Nanobody variants against YaaA

The target was the S4 domain-containing protein YaaA from Bacillota, or possibly one domain of it.

Target sequence: MEQEIYLTTPYVTLGQLLKIADVISSGGQAKWFLSEYGEDIFVNGENDFRRGRKLYPNDQVEIKNVGRFVMKAQS

Starting nanobody, numbered sequentially along the chain like the target: QVKLQESGGGLVQPGESLTLSCAVSVRGATINIMGWYRQAPGKQREMVASIFRGGTTFYLDSVKGRFTVSRDNTKNTVKLQMNSLKPEDTAIYYCNAWVGSDDRVYNYWGQGTQVTVSS

Predicted complex (target, then binder):
Amino acid sequence: MEQEIYLTTPYVTLGQLLKIADVISSGGQAKWFLSEYGEDIFVNGENDFRRGRKLYPNDQVEIKNVGRFVMKAQS
Amino acid sequence: QVKLQESGGGLVQPGESLTLSCAVSVRGATINIMGWYRQAPGKQREMVASIFRGGTTFYLDSVKGRFTVSRDNTKNTVKLQMNSLKPEDTAIYYCNAWVGSDDRVYNYWGQGTQVTVSS
Repeated sequence: MEQEIYLTTPYVTLGQLLKIADVISSGGQAKWFLSEYGEDIFVNGENDFRRGRKLYPNDQVEIKNVGRFVMKAQS
Repeated sequence: QVKLQESGGGLVQPGESLTLSCAVSVRGATINIMGWYRQAPGKQREMVASIFRGGTTFYLDSVKGRFTVSRDNTKNTVKLQMNSLKPEDTAIYYCNAWVGSDDRVYNYWGQGTQVTVSS
């Protein structure tokens, strides 16, 4: 089960992805989520919960109990 | 305080249908994601279906086309319509919700409801 996220920019940050995916609704919730659930966040199979982590086309983000997201370029 | 209460589980024959319902009791909070997970004996818990505040849905591949998730934001309920049930759908089904209040977001689980599809 995964959602494709089509990028209209060269990248989005992990914090932006959380809002795009409706996991959070504010910057404060993003900070809280990353602080409390960072162990459950994986970028390309490695634990990474930096709010500013840049996500480029074909990067994959898995968040336990939320879902799996694949960044896609518009062609 | 947030409580999730599942209902609608039971014993059915293959090919029959069930509707699971989960009521999420919250005050002054937004439920960002609602969904259903299941766990069969000896297996890991897996996501079955989820529905986001904006209406986007996701399904486990093996249930796609048979199961439908929906939510009622006024009653804070999520439902899972399970059609064409198969023995491999036998599991404890858990409601799950991501709830946002102020600057915090929390994940909550229900206690689970048993679904058994006997041959």

Every structure and binding outcome described here was predicted by computation rather than measured.

In the variant with asparagine in place of Arg104, in CDR3, predicted recognition of the target was poorer than in the parent, the starting nanobody. Arginine had lain against Trp32 on a target helix. Asparagine kept that contact and added a hydrogen bond, but the backbone of neighboring binder Val105 lost its own bond to Trp32. A short amide may cover an aromatic ring less well than a long side chain does.

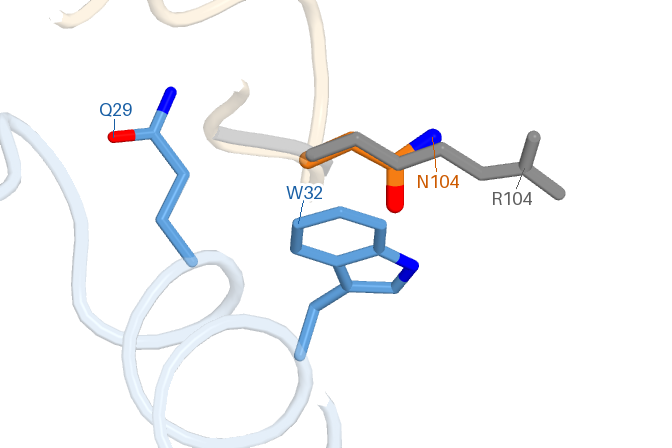
Asparagine in place of Arg104 near target Gln29 and Trp32, with the old side chain gray, the new one orange and target residues blue. Only one of the repeated predictions is pictured each time, with dashes for its possible hydrogen bonds; the text counts only contacts that most of the models share.

With arginine in place of Tyr59 in CDR2 and phenylalanine in place of Val105, modelled binding weakened. Position 59 only grazed target Met1 either way. Valine had rested on target Gln29 and made a backbone hydrogen bond to Trp32, whereas phenylalanine sat against Val23, Ile24 and Phe33. Binder Arg53 also lost its salt bridge to target Asp22. The larger ring may have shifted the fit, though the two mutations were not separated.

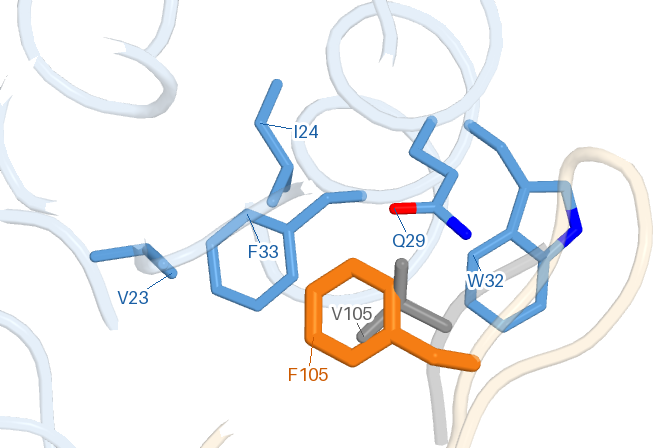
Phenylalanine in place of Val105, with target Val23, Ile24, Gln29, Trp32 and Phe33.

Glutamine in place of Ser101, in CDR3, had essentially no effect on predicted binding and was not kept. Both residues made only marginal contact with target Gln29, which suggested room for a longer neutral side chain but little for it to grip.

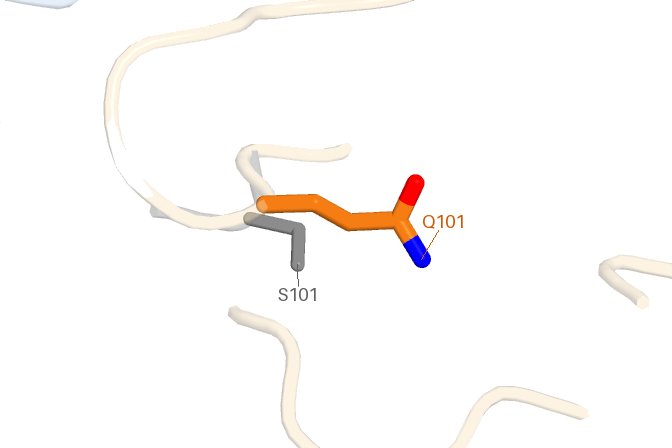
Glutamine in place of Ser101, with no target residue close enough to be drawn.

When the binder took on arginine in place of Ser50, in CDR2, its predicted engagement was enhanced. Serine had made no stable contact. Arginine reached the target's strands, hydrogen bonding to Gln3 and the Val66 backbone and lying against Val66 and Phe69. Its length and terminal hydrogen-bond donors probably let it bridge a gap that serine could not. Binder Ile33, in CDR1, also gained a backbone-to-backbone bond with target Asp22. This variant became the parent.

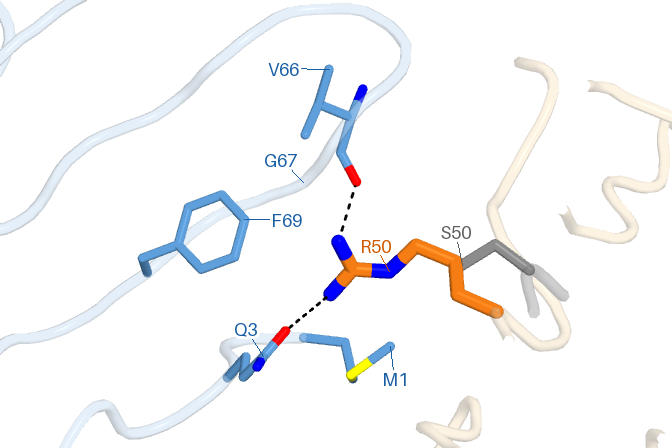
Arginine in place of Ser50, with target Met1, Gln3, Val66, Gly67 and Phe69.

In the variant with serine in place of Val105, predicted recognition was far poorer than in the parent. Valine had packed against target Gln29 and Phe33 while its backbone bonded to Trp32. With serine, no reliable bound arrangement emerged, suggesting that this spot needed a nonpolar side chain to seat CDR3 on the helix.

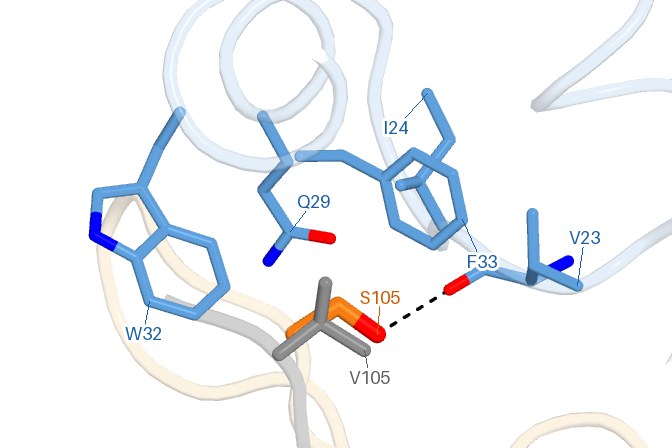
Serine in place of Val105, with target Val23, Ile24, Gln29, Trp32 and Phe33.

Once leucine in place of Phe58, in CDR2, and tryptophan in place of Arg104 were introduced, computed binding improved. Phenylalanine had packed against target Gln3, while leucine only brushed Met1 and Gln3. Tryptophan kept the contact with target Trp32 and added a backbone hydrogen bond to Gln29, a residue that binder Asn32 now bonded as well. A broad ring is a plausible partner for Trp32, but neither mutation was tested alone. Both were carried into the new parent.

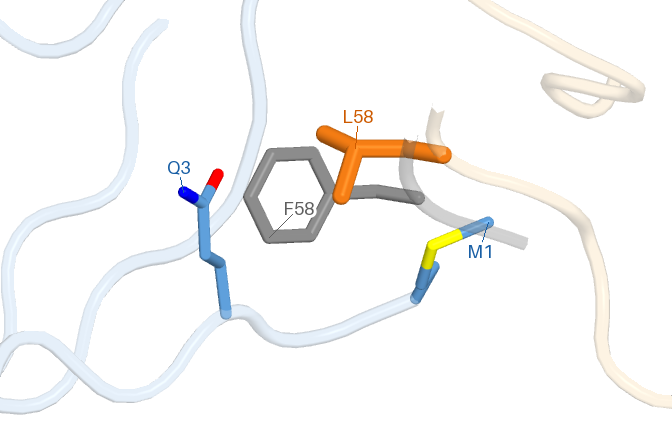
Leucine in place of Phe58, with target Met1 and Gln3.

Glutamine in place of Arg53, in CDR2, together with arginine in place of Asp103, in CDR3, greatly weakened predicted binding. Glutamine kept the backbone hydrogen bond to target Asp22 but lost the packing and salt bridge there. Position 103 stayed at the fringe of target Gly28, Gln29 and Trp32 despite its reversed charge. Binder Ile33 lost its bonds to Asp22, and Asn32 its bond to Gln29. CDR1 thus appeared to loosen, though which mutation was responsible remained unclear.

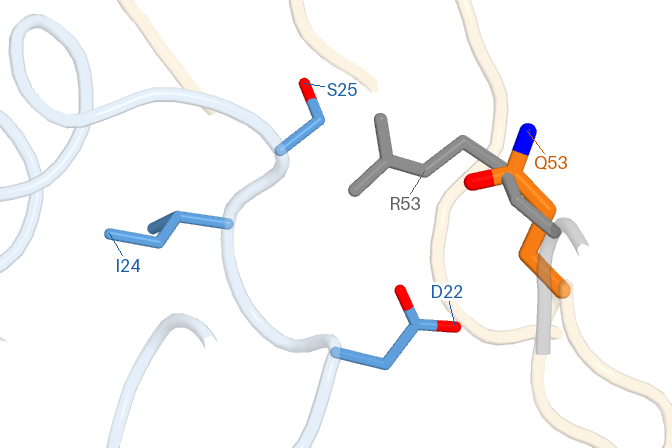
Glutamine in place of Arg53, with target Asp22, Ile24 and Ser25.

When the binder took on aspartate in place of Ser101, its modelled engagement was severely impaired. Both residues made the same backbone hydrogen bond to target Gln29, so the contacts did not explain the drop. Since neutral glutamine had been tolerated in an earlier parent, a further negative charge beside binder Asp102 and Asp103 may have been the cause.

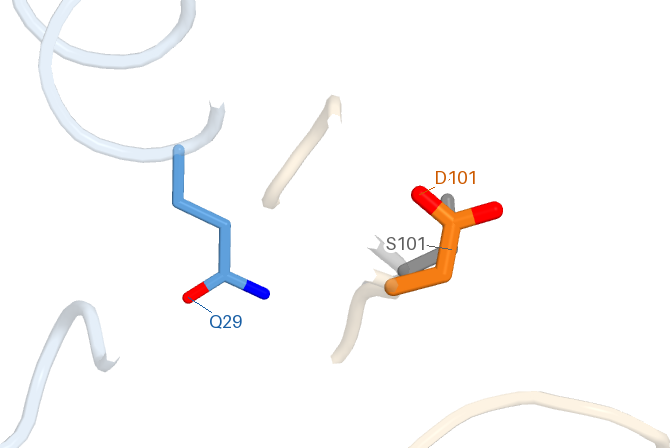
Aspartate in place of Ser101, with target Gln29.

In the variant with serine in place of Arg50 and glycine in place of Asp103, predicted recognition was poorer than in the parent. Serine gave up the hydrogen bond to the target's Val66 backbone, while glycine remained as peripheral as aspartate. Binder Ile33 and Asn32 again lost their bonds to target Asp22 and Gln29, respectively. The result fitted the earlier gain from Arg50, although glycine could have contributed by making CDR3 more flexible.

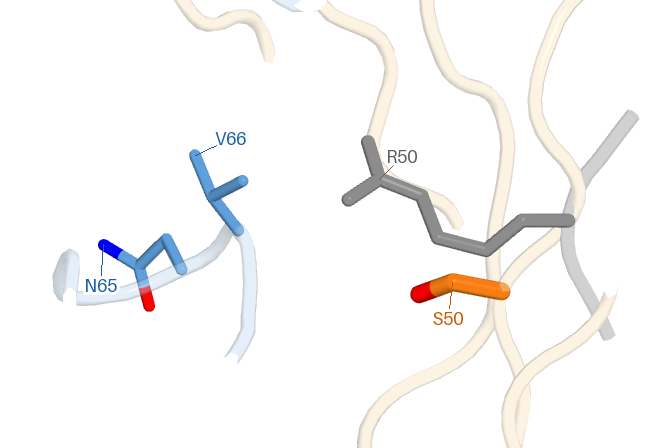
Serine in place of Arg50, with target Asn65 and Val66.

With histidine in place of Ile33 and isoleucine in place of Asn107, in CDR3, computed binding weakened. Ile33 had packed against target Asp22 and Val23 and bonded to Asp22 through its backbone. Histidine instead bonded to the Val23 backbone and touched Val23 and Val66, while binder Asn32 lost its hold on Val23. Position 107 kept its backbone bond to target Tyr37 and gained packing on Tyr37 and Asn65. That gain may have been outweighed by the rearrangement of CDR1, but the two effects were not isolated.

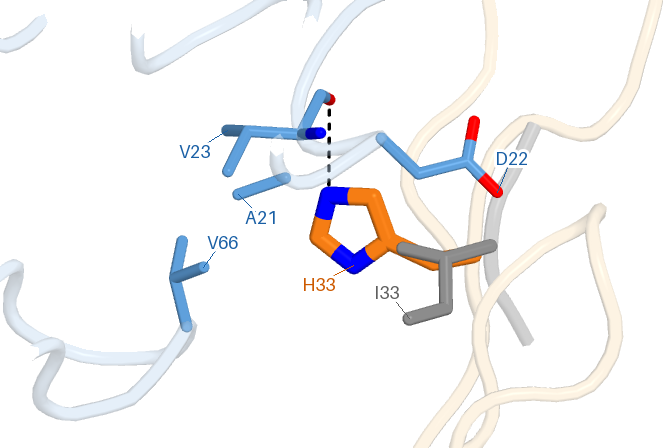
Histidine in place of Ile33, with target Ala21, Asp22, Val23 and Val66.

Glutamine in place of Phe52, in CDR2, improved predicted binding. Phenylalanine had simply rested on target Ala21 and Asp22. Glutamine stayed against Asp22 and hydrogen bonded to the backbones of Ile20 and Ala21, at the end of a helix. Helix ends expose unpaired backbone groups, which probably suited an amide better than a nonpolar ring. Binder Arg50 also regained its bond to target Gln3, and this variant became the parent.

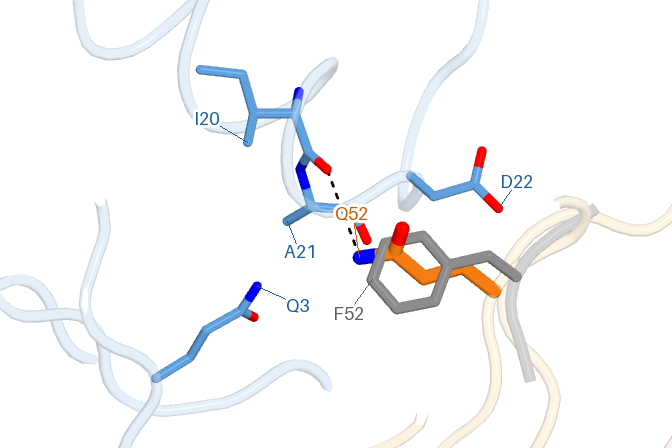
Glutamine in place of Phe52, with target Gln3, Ile20, Ala21 and Asp22.

When this parent took on serine in place of Val105, its predicted engagement was severely impaired. As before, valine had contacted target Gln29, Trp32 and Phe33, and the serine variant could not be placed on the target with confidence. The mutations gained in the meantime apparently could not compensate.

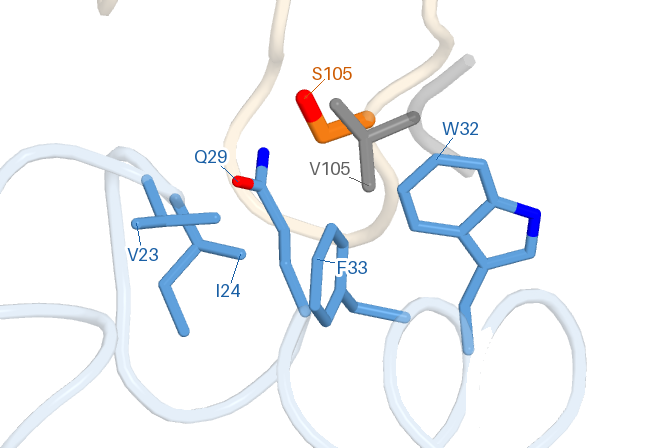
Serine in place of Val105 in the Gln52 parent, with target Val23, Ile24, Gln29, Trp32 and Phe33.

In the variant with serine in place of Arg50 alone, modelled recognition was far poorer than in the parent. The hydrogen bonds to target Gln3 and Val66 disappeared, as did the packing on Phe69. Binder Gln52 also lost its bond to target Ile20, and Ile33 its backbone pairing with Asp22. Arginine therefore seemed to hold its neighbors in register as well as making contacts of its own.

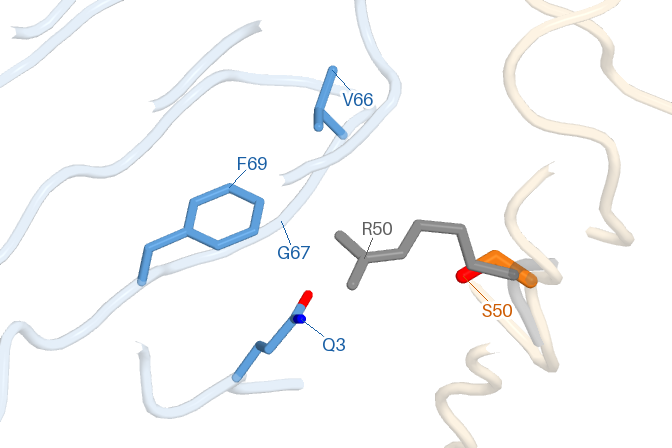
Serine in place of Arg50 in the Gln52 parent, with target Gln3, Val66, Gly67 and Phe69.

With phenylalanine in place of Arg53, predicted binding stayed about the same, and the parent was retained. The salt bridge and packing with target Asp22 were lost, while the backbone hydrogen bond remained. The salt bridge thus appeared dispensable, and its loss alone was unlikely to explain the earlier drop with glutamine here and arginine at 103.

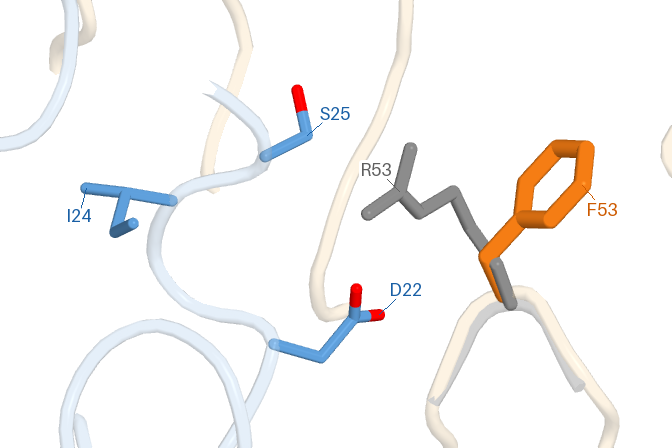
Phenylalanine in place of Arg53, with target Asp22, Ile24 and Ser25.

Glutamate in place of Asp102, in CDR3, had no appreciable effect on computed binding and was not kept. Both residues bonded to target Ser26 and Gln29 through their backbone, which probably explained why a longer side chain of the same charge mattered little.

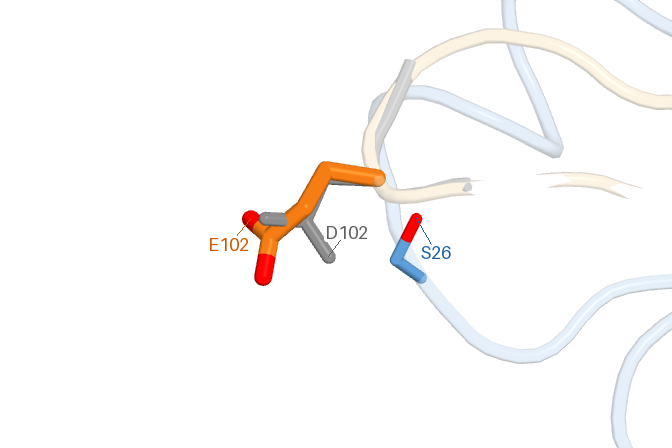
Glutamate in place of Asp102, with target Ser26.

When the binder took on serine in place of Arg53 and glutamine in place of Val105, its predicted engagement was severely impaired. Serine lost the salt bridge but still hydrogen bonded to target Asp22. Glutamine left valine's contacts with target Gln29, Trp32 and Phe33, bonding to the Val23 backbone and touching Ile24 instead. Earlier single mutations made the polar residue at 105 the likelier cause, although this pair did not prove it.

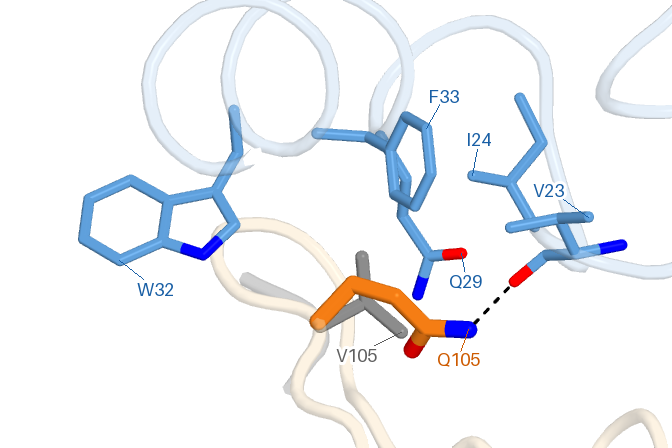
Glutamine in place of Val105, with target Val23, Ile24, Gln29, Trp32 and Phe33.

The best design overall carried arginine in place of Ser50, glutamine in place of Phe52, leucine in place of Phe58 and tryptophan in place of Arg104. It was predicted to bind far better than the starting nanobody, with a confidently modelled interface.

Final sequence: QVKLQESGGGLVQPGESLTLSCAVSVRGATINIMGWYRQAPGKQREMVARIQRGGTTLYLDSVKGRFTVSRDNTKNTVKLQMNSLKPEDTAIYYCNAWVGSDDWVYNYWGQGTQVTVSS

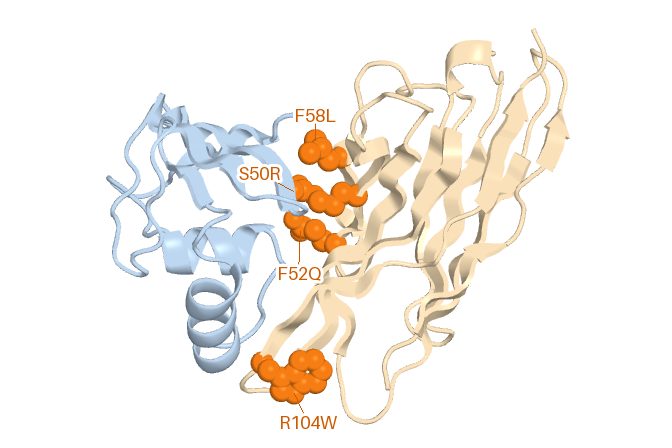
The whole final complex, with the target pale blue, the binder pale orange and side chains that differ from the start as orange spheres.

For this target, the predictions favored a long hydrogen-bond donor, arginine, at binder position 50 to reach target Gln3, Val66 and Phe69, and an amide at 52 for the backbone of Ile20 and Ala21. Against the helix bearing target Gln29, Trp32 and Phe33, they favored compact, nonpolar valine at 105. Tryptophan at 104 was favored as a pair with leucine at 58. Binder Asn32 and Ile33 held the target's Asp22 and Val23 loop. Binder Trp98, never varied, lay against target Val23, Phe33, Tyr37, Asn65 and Val66, with framework Tyr37 and Trp109 also meeting Asn65.

Binder positions 53 and 102 appeared to work mainly through their backbones and tolerated phenylalanine and glutamate, respectively. The predictions argued against serine at 50, a polar residue at 105, aspartate at 101 and asparagine at 104, and more tentatively against phenylalanine at 105 or histidine at 33.